Engineer: The target is a DUF3883 domain-containing protein from Lacticaseibacillus paracasei.

Target sequence: MGEILVLKKEKKSLIDAGKVELANQVEHVSQTQGDGLGYDIKSFYPNGSLKYIEVKTTWGHGNLPFFLSQNEMKFSKENKNQYVLVRVYDLPRNGHVPGKFYEIKGDLSQQLDISPQTYVARFDKGAKK

Starting minibinder: QRLSEIRWADFPPDFRDLIRRFFDLYDRAEADPDDVAVVREMLQAQDELLARFRELFPGIEATAQEVGANFARAAAEQ

Analyst: Every structure and binding outcome here is a computed prediction, with no experimental measurement behind it.

Engineer: The first step changes the binder's phenylalanine 22 to methionine. Phe22, in helix 1, packs against the target's Trp59. What happens?

Analyst: The predicted effect is strongly negative, and the binder has no reliable placement on the target. A flexible methionine may support the tryptophan less well than a rigid ring does. The starting design remains the current lead.

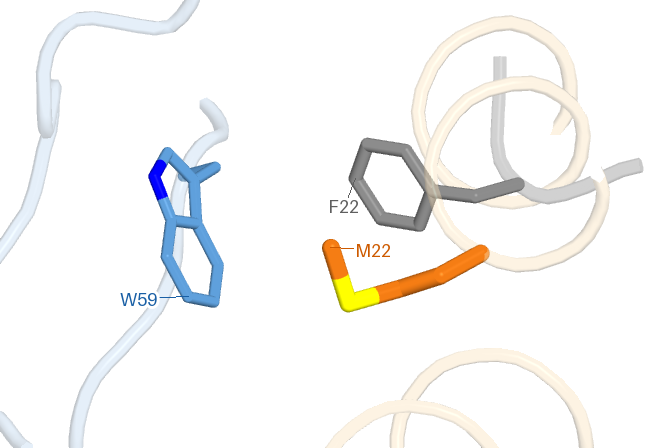
Phenylalanine 22 to methionine beside the target's Trp59, with the old side chain gray, the new one orange and target residues blue. The close-ups each come from a single predicted structure, whose polar contacts are dashed; the description keeps to bonds found in a majority of the models.

Engineer: What about arginine 54 to alanine? Arg54, in helix 2, rests against the target's Met1.

Analyst: This is expected to enhance affinity, and it becomes the current lead. Ala54 only grazes Met1, so no added contact at this position explains the gain. Perhaps a long, charged side chain is a burden beside the target's amino terminus.

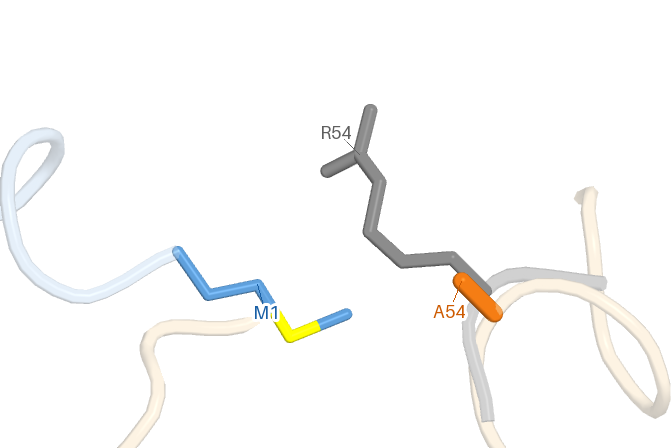
Arginine 54 to alanine, with the target's Met1.

Engineer: Next is glutamate 30 to tyrosine, in helix 1. Glu30 lies against the target's His61 and hydrogen-bonds to it.

Analyst: The predicted effect is negative, so the change is dropped. Tyr30 still touches His61 but makes no hydrogen bond. In these surroundings, the bulky ring may not settle into a useful position.

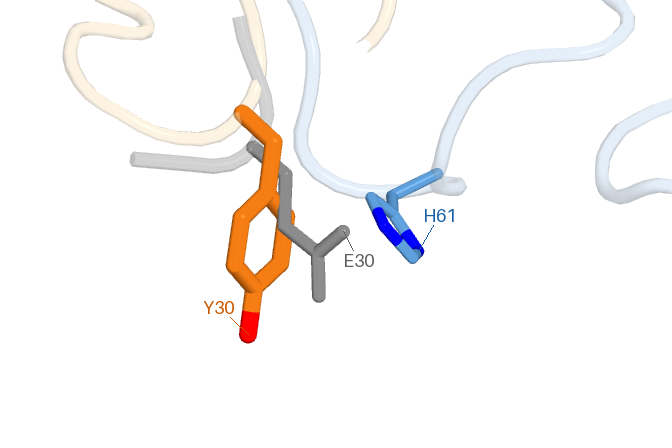
Glutamate 30 to tyrosine, with the target's His61.

Engineer: And alanine 64 to aspartate? Ala64, in helix 3, touches the target's Met1, and its backbone hydrogen-bonds to the target's Trp59.

Analyst: That is expected to reduce affinity, and Ala64 stays. Asp64 keeps both contacts and adds a hydrogen bond to the backbone of the target's Gly2, but the binder's Gln46 loses its bond to the target's Thr57 backbone. Fitting a charge here may disturb the neighbouring interactions.

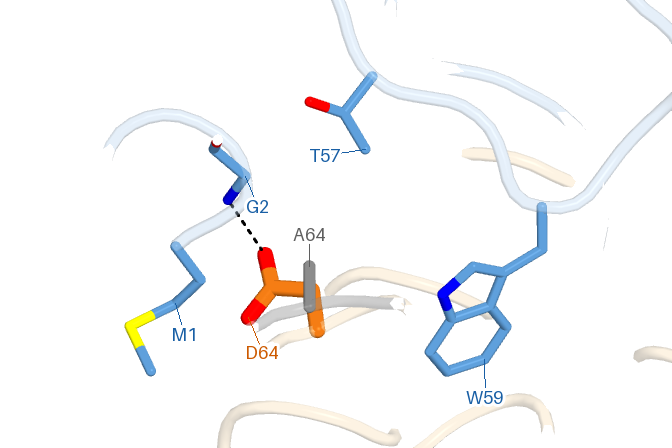
Alanine 64 to aspartate, with the target's Met1, Gly2, Thr57 and Trp59.

Engineer: Take glutamine 46 to methionine, in helix 2. Gln46 hydrogen-bonds to the target's backbone at Thr57 and Trp59, and packs against Thr58 and Trp59.

Analyst: The predicted effect is negative by a wide margin, with no dependable bound structure, so the current lead holds. Methionine cannot replace the amide's hydrogen bonds, which this version of the binder may rely on.

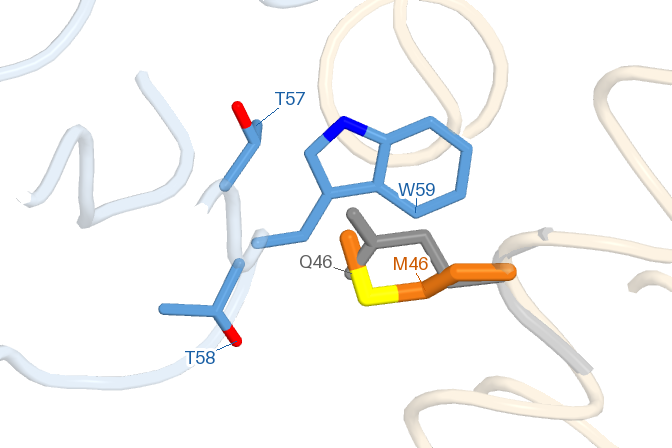
Glutamine 46 to methionine, overlaid on the earlier pose, with the target's Thr57, Thr58 and Trp59.

Engineer: How does glutamate 30 to alanine fare, given Glu30's bond to the target's His61?

Analyst: The predicted effect is neutral, and Glu30 stays. Ala30 hardly reaches His61, which suggests that the glutamate's bond contributes little. It also suggests that the earlier tyrosine suffers from more than the loss of that bond.

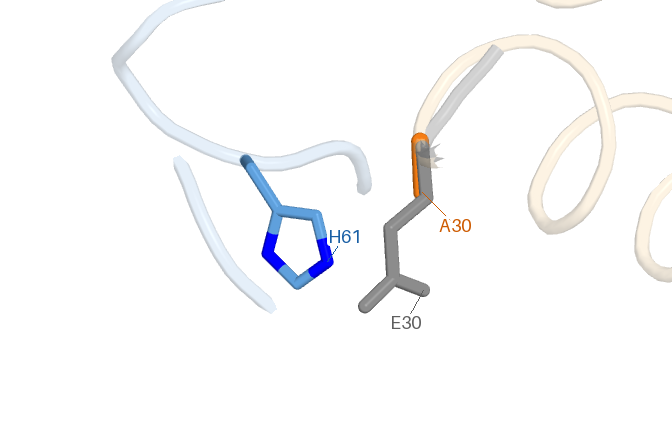
Glutamate 30 to alanine, with the target's His61.

Engineer: And glutamate 30 to serine, at that same contact with the target's His61?

Analyst: Affinity is expected to stay about level, so the current lead is unchanged. The serine hydrogen-bonds to His61, yet fares much like alanine. A bond at this spot may do little more than replace one to water.

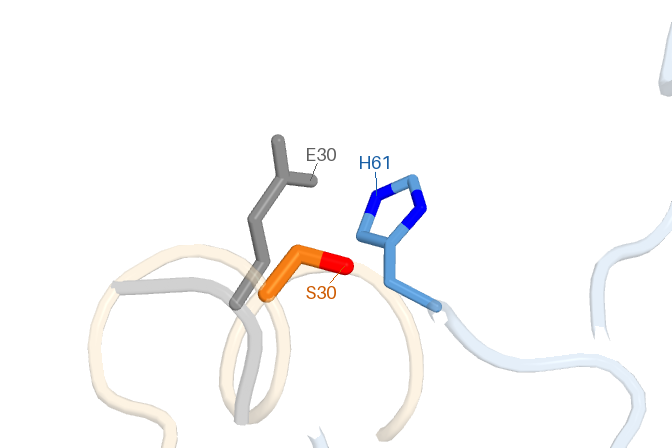
Glutamate 30 to serine, with the target's His61.

Engineer: This step combines phenylalanine 22 to isoleucine, leucine 49 to phenylalanine and alanine 69 to phenylalanine. Phe22 and helix 2's Leu49 contact the target's Trp59, while Ala69 in helix 3 meets its Pro92.

Analyst: Together they are expected to reduce affinity sharply, and none is kept. No trustworthy pose emerges. Reshaping the pocket around Trp59 or crowding Pro92 could be responsible, but the changes cannot be separated.

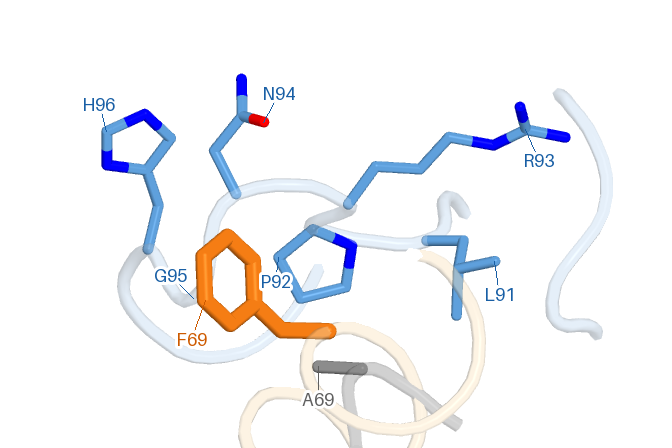
Alanine 69 to phenylalanine, overlaid on the earlier pose, with the target's Leu91 through His96.

Engineer: What of leucine 50 to aspartate? Leu50, in helix 2, packs against the target's Met1 and Trp59.

Analyst: Here the predicted effect is heavily negative, and the binding position becomes uncertain. Burying a carboxylate between nonpolar side chains is probably costly. Leu50 stays.

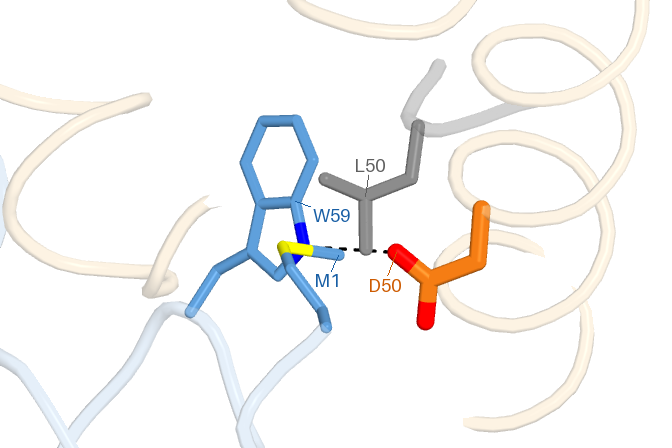
Leucine 50 to aspartate, with the target's Met1 and Trp59.

Engineer: Now helix 3 gets alanine 64 to glycine, glutamine 65 to methionine and alanine 69 to leucine. On the target, Ala64 contacts Met1 and Trp59, and Ala69 contacts Pro92. Gln65 bonds to the Thr58 and Asp90 backbones and touches Val88 and Gly99.

Analyst: The set is expected to reduce affinity greatly and is discarded. It yields no convincing complex. Glycine may loosen the helix, methionine lacks the amide, and leucine adds bulk, but none can be singled out.

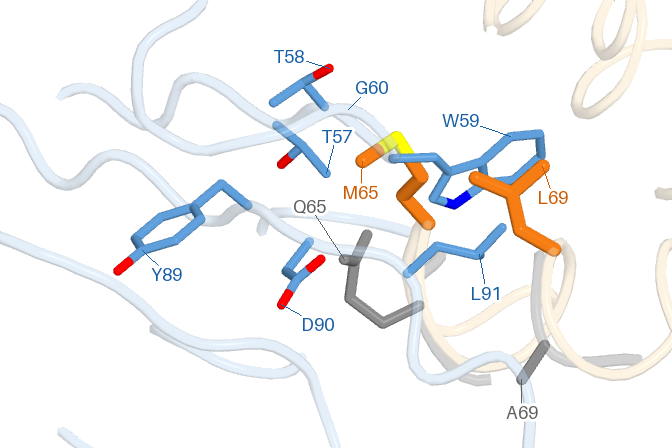
Glutamine 65 to methionine and alanine 69 to leucine, overlaid on the earlier pose, with the target's Thr57 through Gly60 and Tyr89 through Leu91.

Engineer: Consider arginine 40 to aspartate, glutamine 46 to lysine and glycine 68 to serine. Arg40, in helix 2, lies on the target's Phe67, and Gln46 bonds to its Thr57 and Trp59 backbones. Gly68, in helix 3, just brushes the target's Trp59 and Leu91.

Analyst: The predicted effect is again strongly negative, without a reliable pose, and the current lead stands. A charged lysine close to Trp59 or a short aspartate beside Phe67 might each be to blame, as might crowding from the serine.

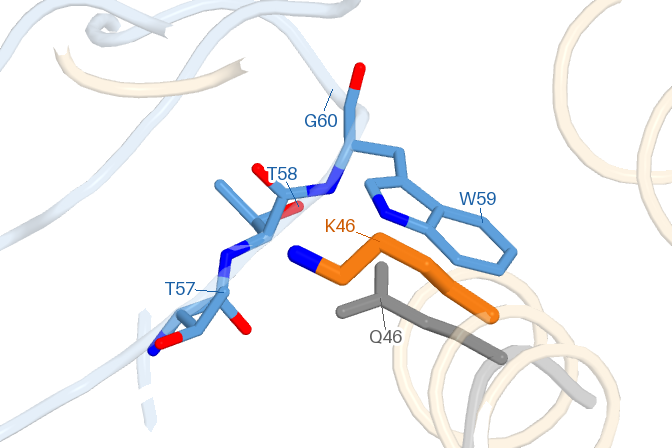
Glutamine 46 to lysine, overlaid on the earlier pose, with the target's Thr57 through Gly60.

Engineer: What does tyrosine 26 to arginine do? Tyr26, in helix 1, packs against the target's Trp59 and Gly60.

Analyst: Its predicted effect is positive, and it joins Ala54 in the current lead. Arg26 keeps the Gly60 contact and hydrogen-bonds to the Trp59 backbone. The binder's Glu30 now also bonds to the target's His61 backbone and touches its Leu64, though the binder's Ala69 leaves Pro92. A long hydrogen-bond donor seems to suit this loop's backbone.

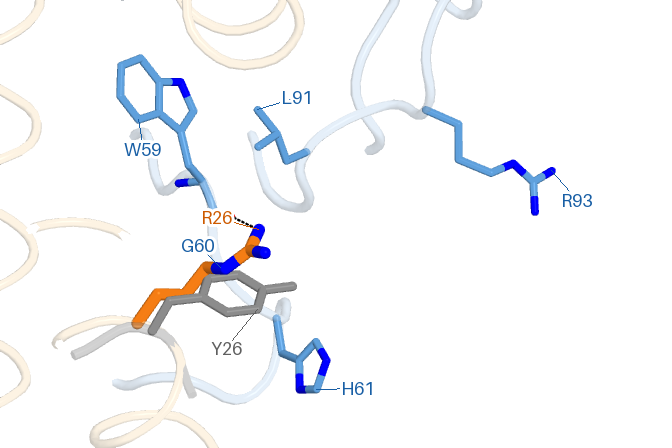
Tyrosine 26 to arginine, with the target's Trp59, Gly60, His61, Leu91 and Arg93.

Engineer: With Arg26 in place, how does alanine 64 to aspartate fare? Ala64 still contacts the target's Met1 and Trp59.

Analyst: Once more it is expected to reduce affinity and is left out. Asp64 gains bonds to the target's Met1 and Gly2 backbones. However, the binder's Gln46 loses its bond to Thr57, its Leu50 leaves Met1, and its Thr63 leaves Leu5. The new bonds appear to cost more than they give.

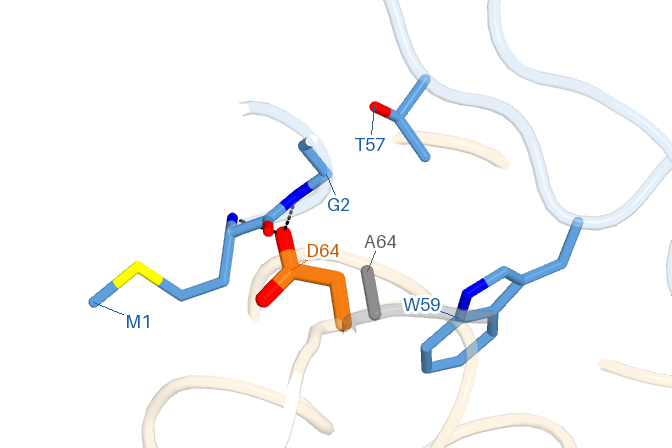
Alanine 64 to aspartate, with the target's Met1, Gly2, Thr57 and Trp59.

Engineer: Then comes arginine 26 to leucine. Arg26 bonds to the target's Trp59 backbone and rests on Gly60.

Analyst: A large negative effect is predicted, so Arg26 stays. Leu26 scarcely reaches the target's Trp59, Gly60 or Leu64. The binder's Met42 also loses its contact with Leu64, and its Gln65 loses a bond to Trp59. Leucine probably lacks the reach of either tyrosine or arginine, and it has no polar tip.

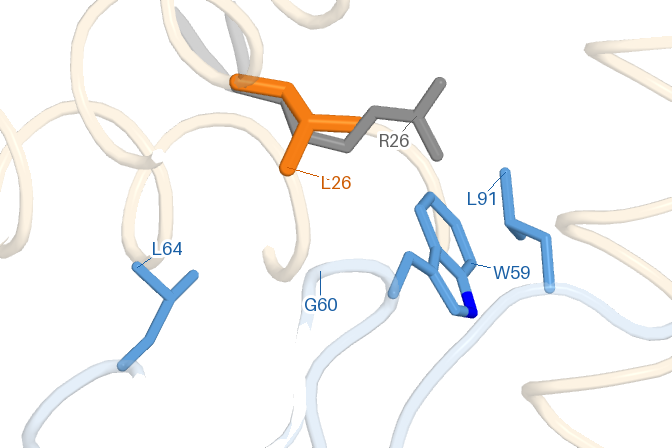
Arginine 26 to leucine, with the target's Trp59, Gly60, Leu64 and Leu91.

Engineer: What about phenylalanine 22 to methionine, alanine 62 to glycine and glutamine 65 to lysine? Phe22 packs on the target's Trp59, and Ala62, in a loop, skims its Met1 and Ile4. Gln65 bonds to the target's Trp59 and Asp90 backbone, and touches Val88.

Analyst: These are expected to reduce affinity substantially, and all are dropped. Met22 contacts Trp59, as the binder's Met42 now does, while Gly62 only skims Met1. Lys65 keeps Val88 but loses the hydrogen bonds. That loss may matter, although Met22 alone is already unfavorable in the starting design.

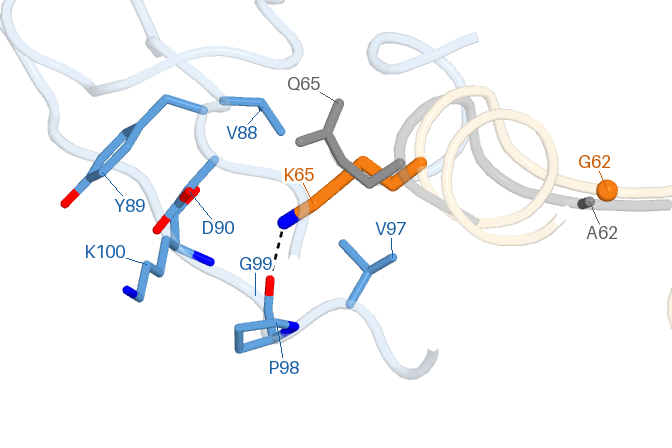
Glutamine 65 to lysine and alanine 62 to glycine, with the target's Val88 through Asp90 and Val97 through Lys100.

Engineer: Another step joins glutamate 30 to tyrosine, proline 33 to alanine and glutamine 46 to methionine. Glu30 bonds to the target's His61 backbone and touches His61 and Leu64, and the loop residue Pro33 also touches Leu64. Gln46 holds the target's Thr57 through Trp59.

Analyst: The combination is expected to enhance affinity and becomes the current lead. Tyr30 packs against Gly60, His61 and Leu64, and bonds to both the backbone and side chain of His61. Ala33 only grazes Leu64 and Pro65, while Met46 packs along Thr57 through Trp59. The binder's Gln65 gains a bond to the Thr58 backbone, and its Ala69 returns to Pro92.

Tyr30 and Met46 are each unfavorable alone in an earlier lead, so context evidently matters. Arg26 or the loss of proline may let them settle differently, but no single change can take the credit.

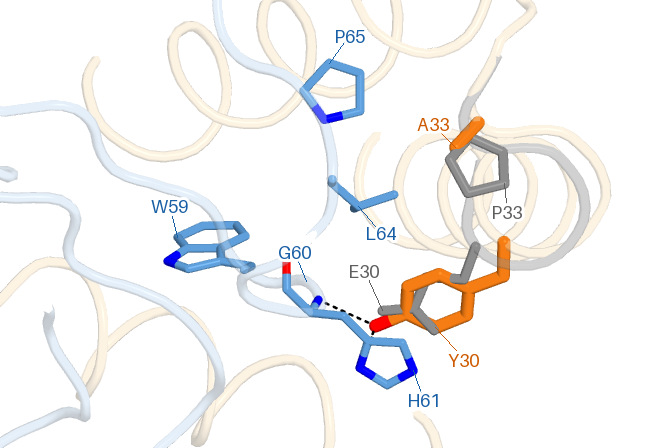
Glutamate 30 to tyrosine and proline 33 to alanine, with the target's Trp59, Gly60, His61, Leu64 and Pro65.

Engineer: And arginine 26 to lysine, tyrosine 30 to phenylalanine and alanine 33 to serine? Arg26 bonds to the target's Trp59 backbone, Tyr30 bonds to His61 and packs on its loop, and Ala33 grazes Leu64 and Pro65.

Analyst: The predicted effect is severely negative, leaving no credible pose, so the current lead is retained. Lysine is shorter than arginine, and phenylalanine lacks the hydroxyl. Hydrogen bonding to the loop may therefore suffer, though the individual effects are unknown.

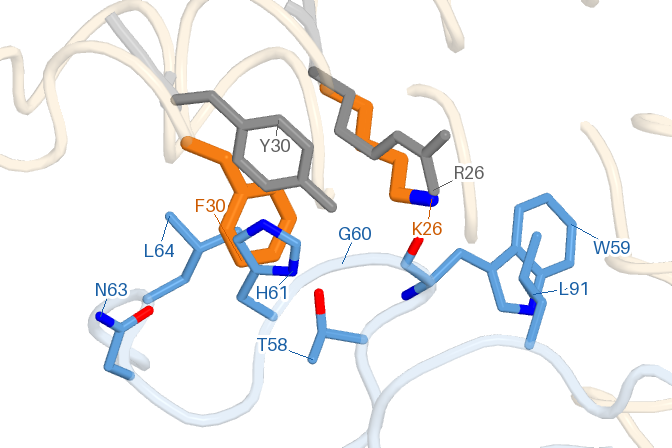
Tyrosine 30 to phenylalanine and arginine 26 to lysine, overlaid on the earlier pose, with the target's Thr58 through His61, Asn63, Leu64 and Leu91.

Engineer: How about arginine 40 to isoleucine, where Arg40 lies against the target's Phe67?

Analyst: It is expected to reduce affinity markedly, and Arg40 stays. Ile40 still touches Phe67, but the binder's Leu43 loses the target's Thr58. The contacts hardly explain so large a drop. Arginine may suit the aromatic ring better, or branched isoleucine may strain the helix.

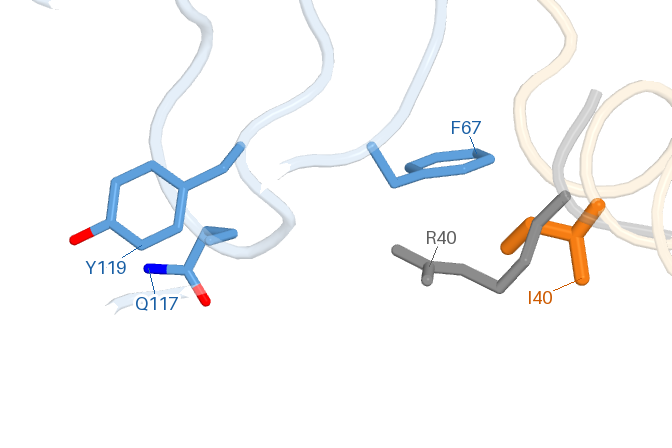
Arginine 40 to isoleucine, with the target's Phe67, Gln117 and Tyr119.

Engineer: Which design is best overall?

Analyst: It is the one carrying arginine 54 to alanine, tyrosine 26 to arginine, glutamate 30 to tyrosine, proline 33 to alanine and glutamine 46 to methionine. It is expected to enhance affinity greatly over the start, and its interface is predicted with confidence.

Final sequence: QRLSEIRWADFPPDFRDLIRRFFDLRDRAYADADDVAVVREMLQAMDELLARFAELFPGIEATAQEVGANFARAAAEQ

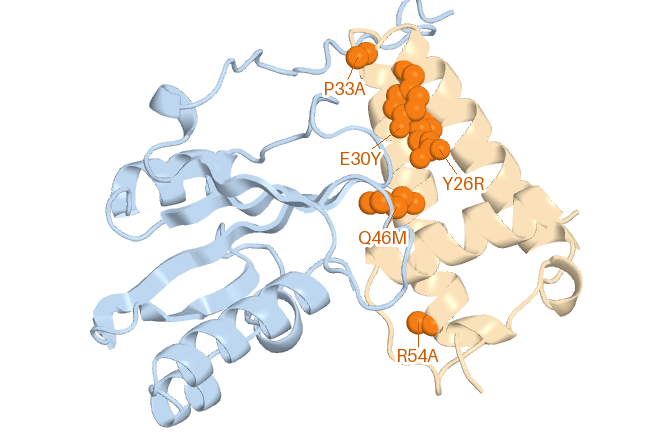
The whole final complex, with the target pale blue, the binder pale orange and side chains that differ from the start as orange spheres.

Engineer: So what does this target want from a binder?

Analyst: The predictions favor a nonpolar pocket around the target's Trp59, formed by the binder's Phe22, Met46, Leu49, Leu50 and Phe71. They favor long side chains with polar tips along the target's Trp59 to His61 loop, here Arg26 and Tyr30, and an amide at binder position 65 that reaches Thr58, Trp59 and Asp90. The binder's Val36, Val39, Arg40 and Leu43 cover the target's Phe67, and small residues suit binder positions 54 and 64 beside the target's Met1.

They disfavor aspartate at binder positions 50 and 64, methionine at 22, leucine at 26 and isoleucine at 40. Tyr30 and Met46 are favored only as a set with Ala33, in a binder that already has Arg26. An extra hydrogen bond is not predicted to help when it displaces the contacts around it.